Nanobody substitutions against ribosomal protein eS24

This site on the small ribosomal subunit protein eS24, from a Nitrososphaeria archaeon, mixes greasy and charged chemistry. A methionine-rich N-terminal loop and a short strand lie beside a helix bearing glutamates, an isoleucine and a lysine. A binder has to cover the nonpolar surface without stranding those charges away from water.

Target sequence: MMRMPVSNVAIVKQSDNRLIGRKEYVLRVDYDGGTPSRSELREIIASKLGVNVGRLMIVSVDPSFGSRFSRVIARVYDSEETLKRFEPKYLLIREGFIPKPEKKQA

Starting nanobody (VHH): EVQLVESGGGLVQPGGSLRLSCVGSGRFIRLSMVGWYRQAPGQEPEFLARIFPSGITKYADSVKGRFTISRDLAKSTVYLQMDYLKPEDTAVYYCNAINFALDREAWGQGTQVTVSS

Folding the sequences together gives this model.
Amino acid sequence: MMRMPVSNVAIVKQSDNRLIGRKEYVLRVDYDGGTPSRSELREIIASKLGVNVGRLMIVSVDPSFGSRFSRVIARVYDSEETLKRFEPKYLLIREGFIPKPEKKQA
Amino acid sequence: EVQLVESGGGLVQPGGSLRLSCVGSGRFIRLSMVGWYRQAPGQEPEFLARIFPSGITKYADSVKGRFTISRDLAKSTVYLQMDYLKPEDTAVYYCNAINFALDREAWGQGTQVTVSS
Repeated sequence: MMRMPVSNVAIVKQSDNRLIGRKEYVLRVDYDGGTPSRSELREIIASKLGVNVGRLMIVSVDPSFGSRFSRVIARVYDSEETLKRFEPKYLLIREGFIPKPEKKQA
Repeated sequence: EVQLVESGGGLVQPGGSLRLSCVGSGRFIRLSMVGWYRQAPGQEPEFLARIFPSGITKYADSVKGRFTISRDLAKSTVYLQMDYLKPEDTAVYYCNAINFALDREAWGQGTQVTVSS
């Protein structure tokens, strides 16, 4: 039987902020290979939560030292517009919601 | 219980091409992460490519540029186009689908690909 790189995704904790239309999750992601990339984690967690990737912010990924899992903090908003409104710009850039600042030299 | 059926394997000369098909149920294929893996005799299984429900793809470095994963949702089918085949590509090829929301996983029975002159 073949093993998948990501073998399990579990919601460990969640909270709901109805004032701004946001849910925050703490997830445990188990894998049999190396740590998945952030773009892969975004797709997997969006699939787990049943949400569009545009509504999902991956806030932090904390791999366990010596173990085959990561603890992920993620936030889901009612819309991409709401996400862009409330998330800090550095996270929007890091996660690809807005482009990096233009560079003027080679 | 979800069933996946692979087809399209066979004997091909080095440098040739094959397209593998993985057929499953339409909702399950559309909503799952679907991937291709292979295993040669005496070797560990190898990830090749996957496609997410969003349509985003990922490839193993060993096959990038030669293999292409795609899907036809109307036919509930995921494909693996394999070009420039080499003898080291000889293996049994498997498709796999995982629906993370339902915690369900399915594997096909495998299709043999043999690259030999």

All structures and outcomes here come from computational prediction, not measurement, and real binding may differ. Numbering is sequential along each chain and follows no antibody scheme. Substitutions are always in the binder, and each mutant is made from and compared with the current lead, initially the starting nanobody.

1. The CDR2 substitution S54V is predicted to weaken binding. The serine hydrogen-bonds to E43 on the target helix, and the mutant cannot be placed reliably. Valine has no hydroxyl, so losing that bond may be what matters in this setting.

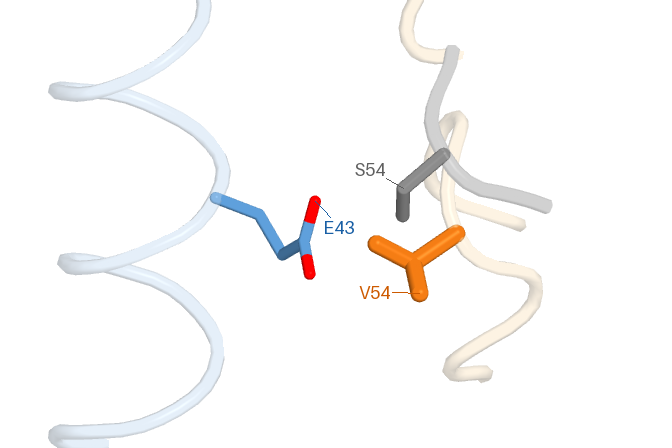
S54V near target E43, with the old side chain in gray, the new one in orange and target residues in blue. Here and below, any dashes link polar atoms that lie close in one sampled model; the description keeps to bonds found in a majority of the models.

2. Introduce F52H and the model gives a decline in binding. F52, in CDR2, lies across target E40, E43 and I44, whereas the histidine mutant has no dependable binding mode. A smaller, more polar ring probably covers this helix face less well.

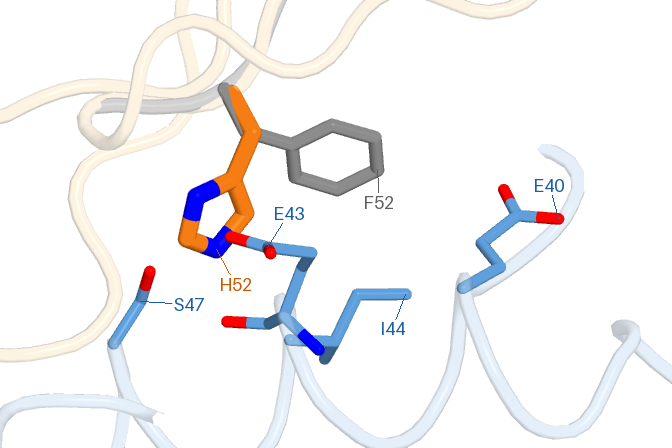
F52H laid onto the earlier design's pose, with target E40, E43, I44 and S47.

3. Predicted affinity after M33K+R50F stands below that of the current lead. M33 in CDR1 grazes target M4 and I44, while R50 in CDR2 contacts target P5 and forms a salt bridge with E40. The mutant's placement is uncertain. It brings a charge near nonpolar surface and removes an ion pair, and either could be responsible.

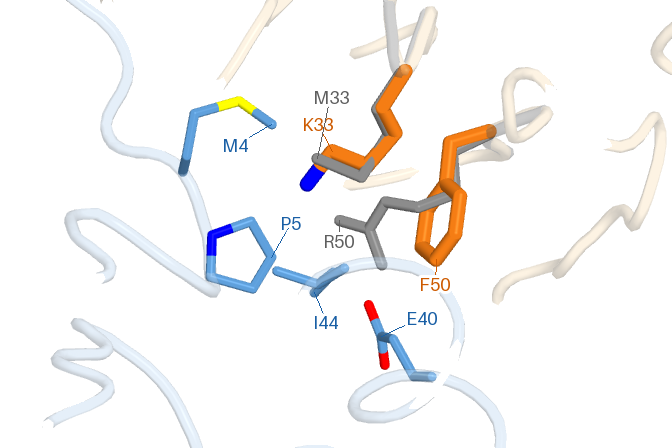
M33K+R50F laid onto the earlier design's pose, with target M4, P5, E40 and I44.

4. Under R50Y, interaction with the target is expected to be about the same. The salt bridge to target E40 goes, and the tyrosine rests against target M4 and P5. Binder Y37 and F47 also gain contact with target R3 and P5, respectively. The ion pair appears replaceable by packing, but the substitution is not kept.

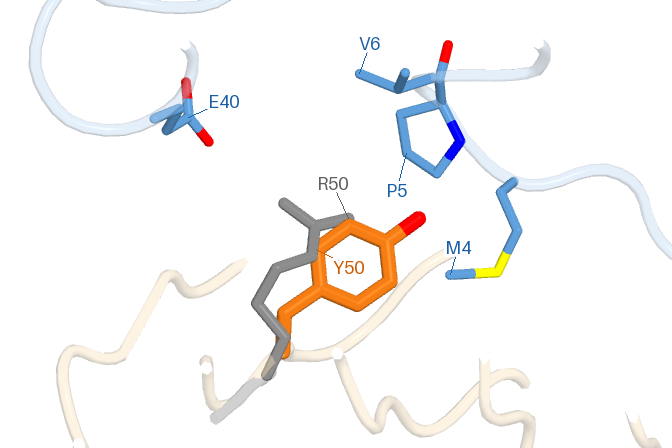
R50Y with target M4, P5, V6 and E40.

5. As for I56Y+N96F+D103Y, modelled binding is essentially unaffected. In CDR2, Y56 retains target E43 and adds S39. In CDR3, F96 meets target M4 as the asparagine does, and Y103 trades the salt bridge with target K48 for contact with S7 and N8, including a hydrogen bond to the S7 backbone. Gains and losses may cancel, and the current lead stays.

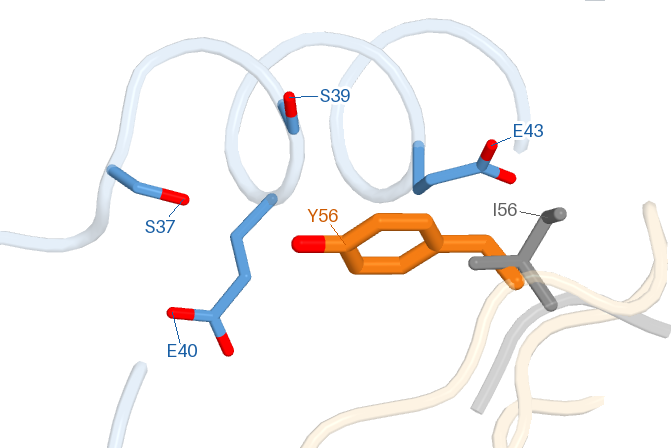
I56Y with target S37, S39, E40 and E43.

6. Given F100R, predicted binding drops. This CDR3 phenylalanine sits among target V6, V9, I44, S47 and K48, and with arginine the model finds no convincing complex. A positive charge is probably a poor match for a largely nonpolar patch edged by lysine.

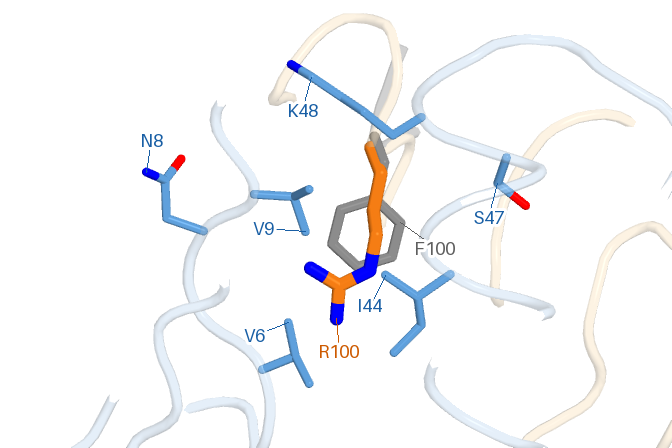
F100R laid onto the earlier design's pose, with target V6, N8, V9, I44, S47 and K48.

7. The CDR2 and CDR3 combination S54F+K58F+F100Y is predicted to weaken binding. It removes the serine hydrogen bond to target E43, replaces the lysine beside target E40, and adds a hydroxyl to the ring near target V6 and V9. No trustworthy pose results, and the contributions cannot be separated.

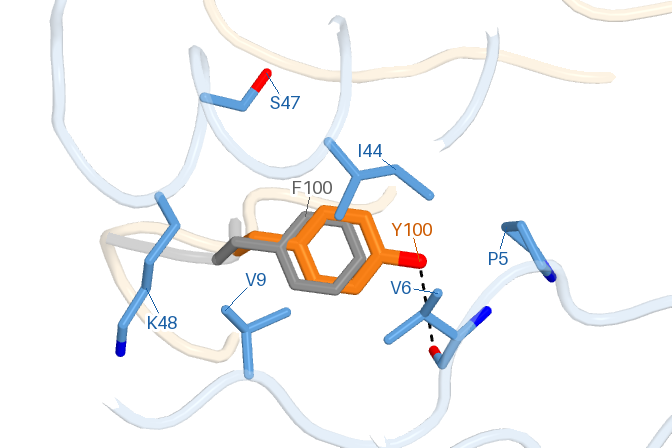
F100Y with target P5, V6, V9, I44, S47 and K48.

8. Introduce I56F+K58A and there is no real shift in computed binding. F56 reaches target S39 as well as E43, while A58 only brushes target E40. Binder M33 gains contact with target I44, but binder F100 loses target S47 and binder D103 loses its salt bridge. These CDR2 positions seem tolerant, though neither substitution is retained.

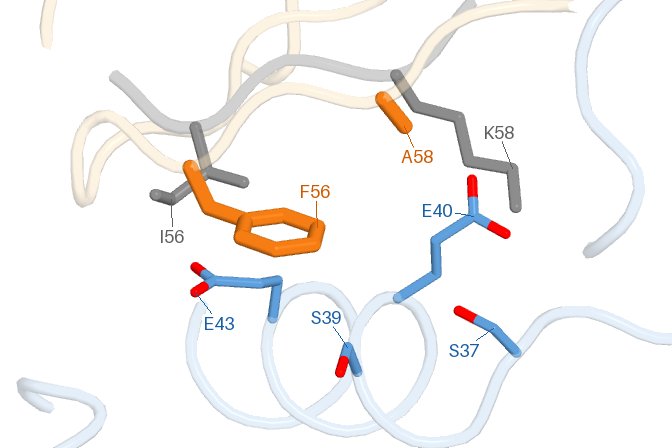
I56F+K58A with target S37, S39, E40 and E43.

9. Expected affinity after F52N falls below that of the current lead. The ring that covers target E40, E43 and I44 gives way to a short amide, and the binder no longer docks convincingly. As with histidine, lost nonpolar coverage is the likely cause.

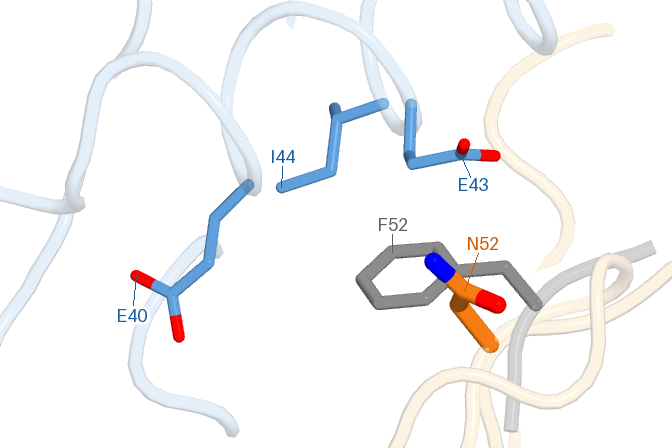
F52N with target E40, E43 and I44.

10. With I98W+F100L+D103G, the modelled interaction is disfavoured. These CDR3 substitutions enlarge a residue touching target M4, remove the ring beside target V6 and V9, and delete the salt bridge to target K48. The resulting pose is too uncertain to show which matters most.

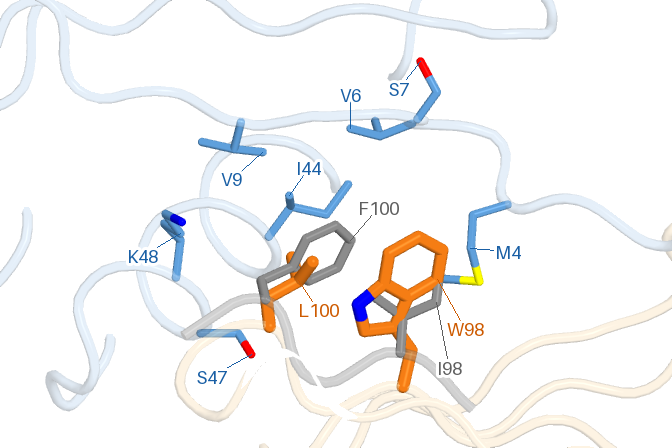
I98W and F100L with target M4, V6, S7, V9, I44, S47 and K48.

11. On F52L+I98Y+D103G, the prediction is that binding suffers. Again there is no reliable pose. Leucine keeps position 52 nonpolar but lacks a flat ring to lay over the target helix. The changes next to target M4 and K48 could equally be at fault.

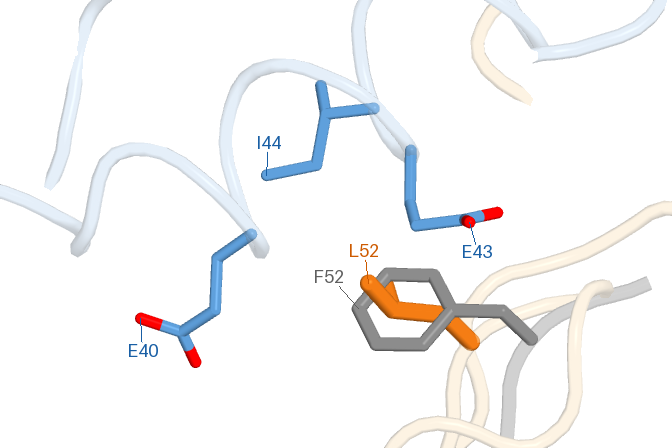
F52L with target E40, E43 and I44.

12. Computed binding, given M33Y, drops. The methionine makes only glancing contact with target M4 and I44, yet the tyrosine mutant cannot be positioned with confidence. The space may suit a flexible chain better than a rigid ring.

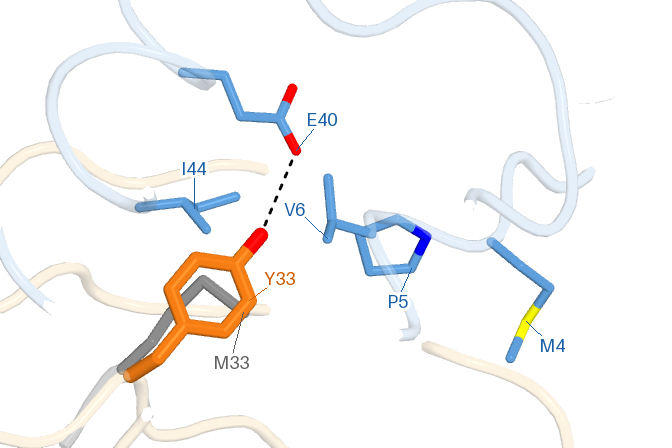
M33Y with target M4, P5, V6, E40 and I44.

13. The CDR3 substitution A101F is predicted to strengthen binding. Alanine hardly reaches target S47 and K48, whereas phenylalanine lies against target K48 and G50 and forms a backbone-to-backbone hydrogen bond with S47. Binder M33 gains target I44, binder R50 moves from target P5 to M4, and the binder S54 backbone bonds to target E43. Binder Y37 loses target M4 and the D103 salt bridge opens, but covering the end of the helix plausibly outweighs this. The mutant becomes the current lead.

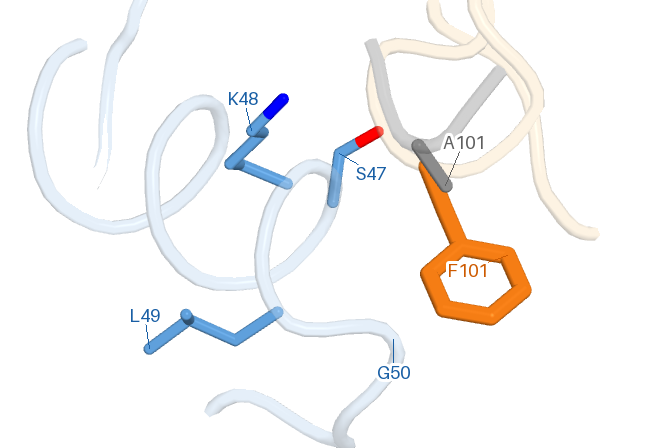
A101F with target S47, K48, L49 and G50.

14. Introduce L31G+R50P+S54V and the model gives a large improvement in binding. The pose shifts. In CDR1, G31 makes a backbone hydrogen bond to target S47, where leucine has no steady contact. P50 touches target P5 in place of the arginine's M4, and V54 keeps the backbone bond to target E43 while exchanging the hydroxyl's bond for packing. Binder M33 gains target P5 and V6, binder F47 gains target M2, and binder F100 releases target M4 and S47.

Smaller residues at 31 and 50 may let the binder reseat, though no single substitution can be credited. S54V is unfavourable alone in mutant 1, so its effect probably depends on its surroundings. All three are carried forward.

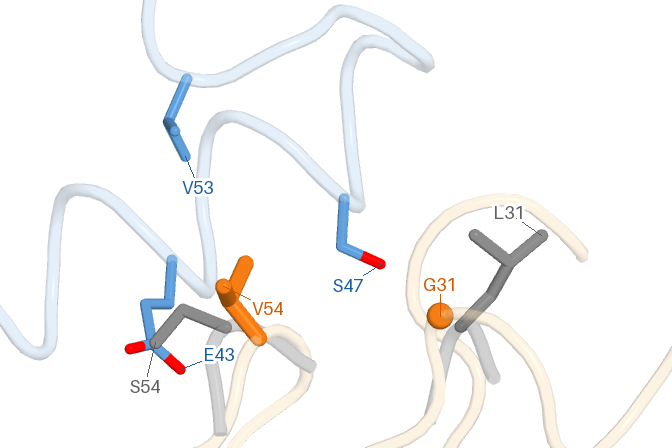
S54V and L31G, with the old binder laid onto the new pose, beside target E43, S47 and V53.

15. Predicted affinity after F101L stands about level with that of the current lead. Leucine touches target G50 just as phenylalanine now does, and binder F100 gains a backbone hydrogen bond to target K48. Nonpolar bulk seems sufficient here without aromaticity. F101 stays.

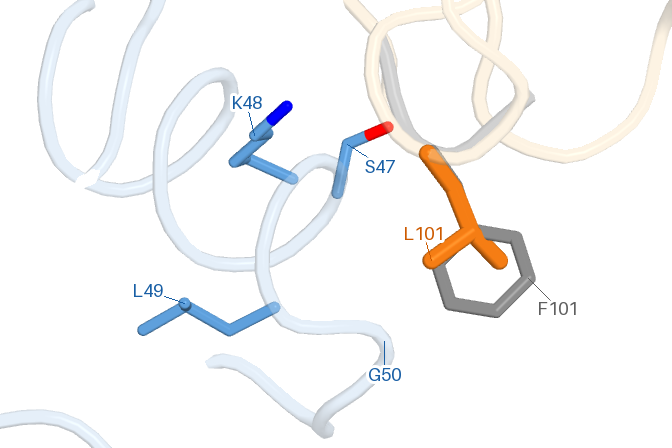
F101L with target S47, K48, L49 and G50.

16. Under R30N+D103N, interaction with the target is expected to be favoured. Position 30 in CDR1 has no steady contact before or after. D103, which pairs with target K48 again in the current lead, becomes an amide that just grazes target N8. Binder F100 gains a backbone hydrogen bond to target K48, and binder framework E44 meets target M1. These contacts do not clearly explain the gain. Both substitutions join the current lead.

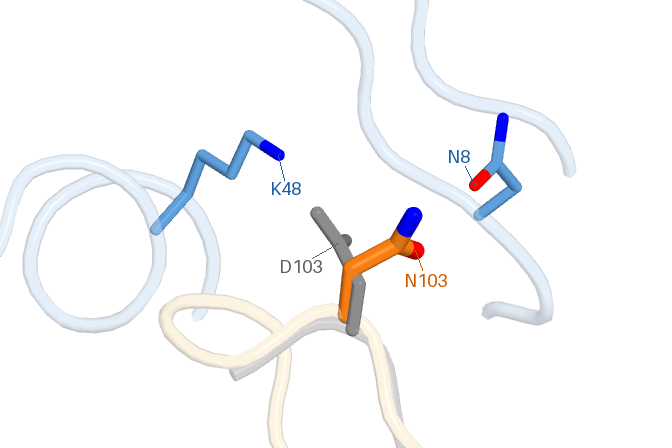
D103N with target N8 and K48.

17. As for V54R+F100V, modelled binding suffers. R54 retains the contacts with target E43 and adds target V53, but forms no salt bridge. V100 loses target V6 and N8 while picking up S47. Among other shifts, binder F52 leaves target I44 and binder Y37 loses its hydrogen bond to the target M4 backbone. Valine may underfill the ring's space, although the arginine could also contribute.

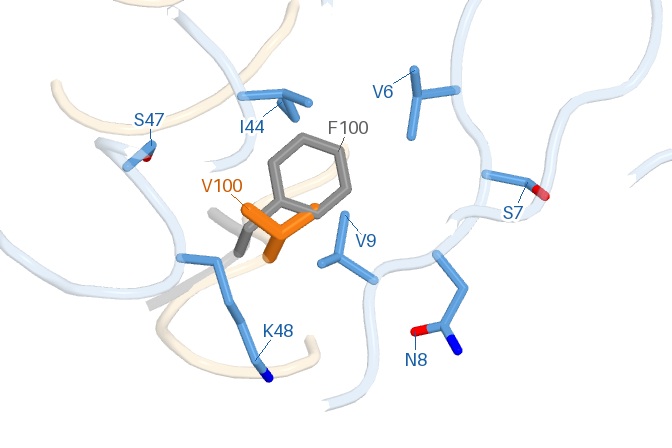
F100V with target V6, S7, N8, V9, I44, S47 and K48.

18. Given M33G+F52W, predicted binding drops sharply. M33 now spans target M4, P5, V6 and I44, whereas glycine scarcely reaches M4. W52 touches target M4 and I44 but gives up P5, E40 and E43, and binder P53 loses target I44 and S47. The larger ring apparently cannot compensate for the missing methionine, and may itself disturb CDR2.

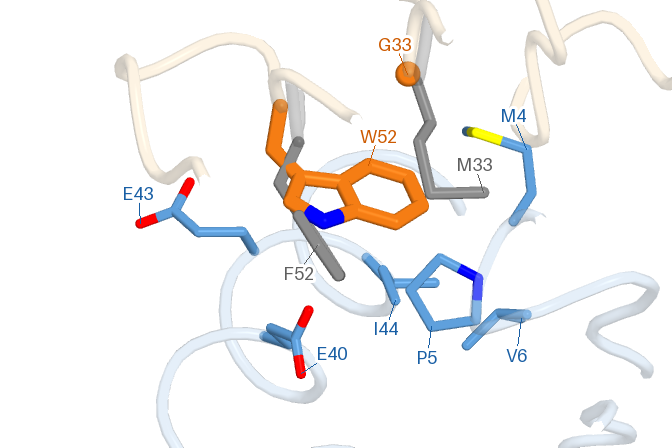
M33G+F52W with target M4, P5, V6, E40, E43 and I44.

19. The CDR1 substitution G35F is predicted to weaken binding greatly. Glycine lies at the fringe of contact with target M4, and the mutant yields no credible complex. A ring here probably takes up room that the target's N-terminal loop needs.

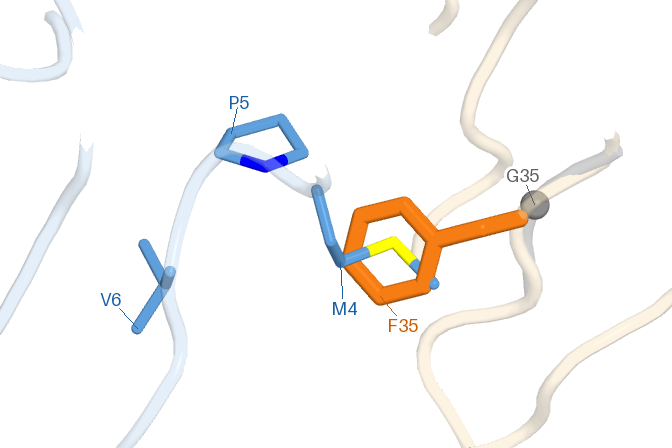
G35F laid onto the earlier design's pose, with target M4, P5 and V6.

The best design overall is mutant 16, which carries R30N+L31G+R50P+S54V+A101F+D103N. It is predicted to bind far better than the starting nanobody, and its interface is modelled with confidence.

Final sequence: EVQLVESGGGLVQPGGSLRLSCVGSGRFINGSMVGWYRQAPGQEPEFLAPIFPVGITKYADSVKGRFTISRDLAKSTVYLQMDYLKPEDTAVYYCNAINFFLNREAWGQGTQVTVSS

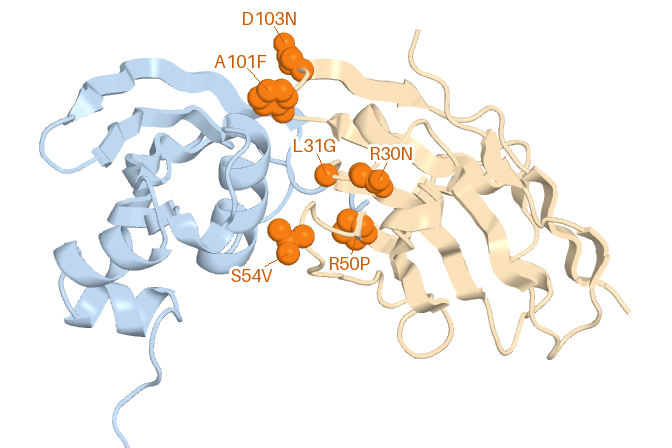
The final complex, with the target pale blue, the binder pale orange and side chains that differ from the start as orange spheres.

The predictions favour a binder that offers this target fitted nonpolar surface and backbone hydrogen bonds. Phenylalanine is preferred at binder position 52, over target P5 and the helix, and at 100, against target V6, V9, I44 and K48. A flexible methionine at 33 links the target's loop and helix, while position 101 takes phenylalanine or leucine beside target G50. Binder Y37, F47 and N96 hold the N-terminal loop. G31, P50 and V54 are favoured as a set, in a pose where the backbones of binder G31 and residues 54 to 56 bond to target S47 and E43, respectively.

Salt bridges seem less important, since those from binder positions 50 and 103 can be given up, although binder K58 pairs with target E40 in the final model. The predictions argue against polar replacements at 52, a positive charge at 100 and rings at 33 or 35. Light contact alone is no guide to where bulk will fit: a ring is favoured at 101 but disfavoured at 33 and 35.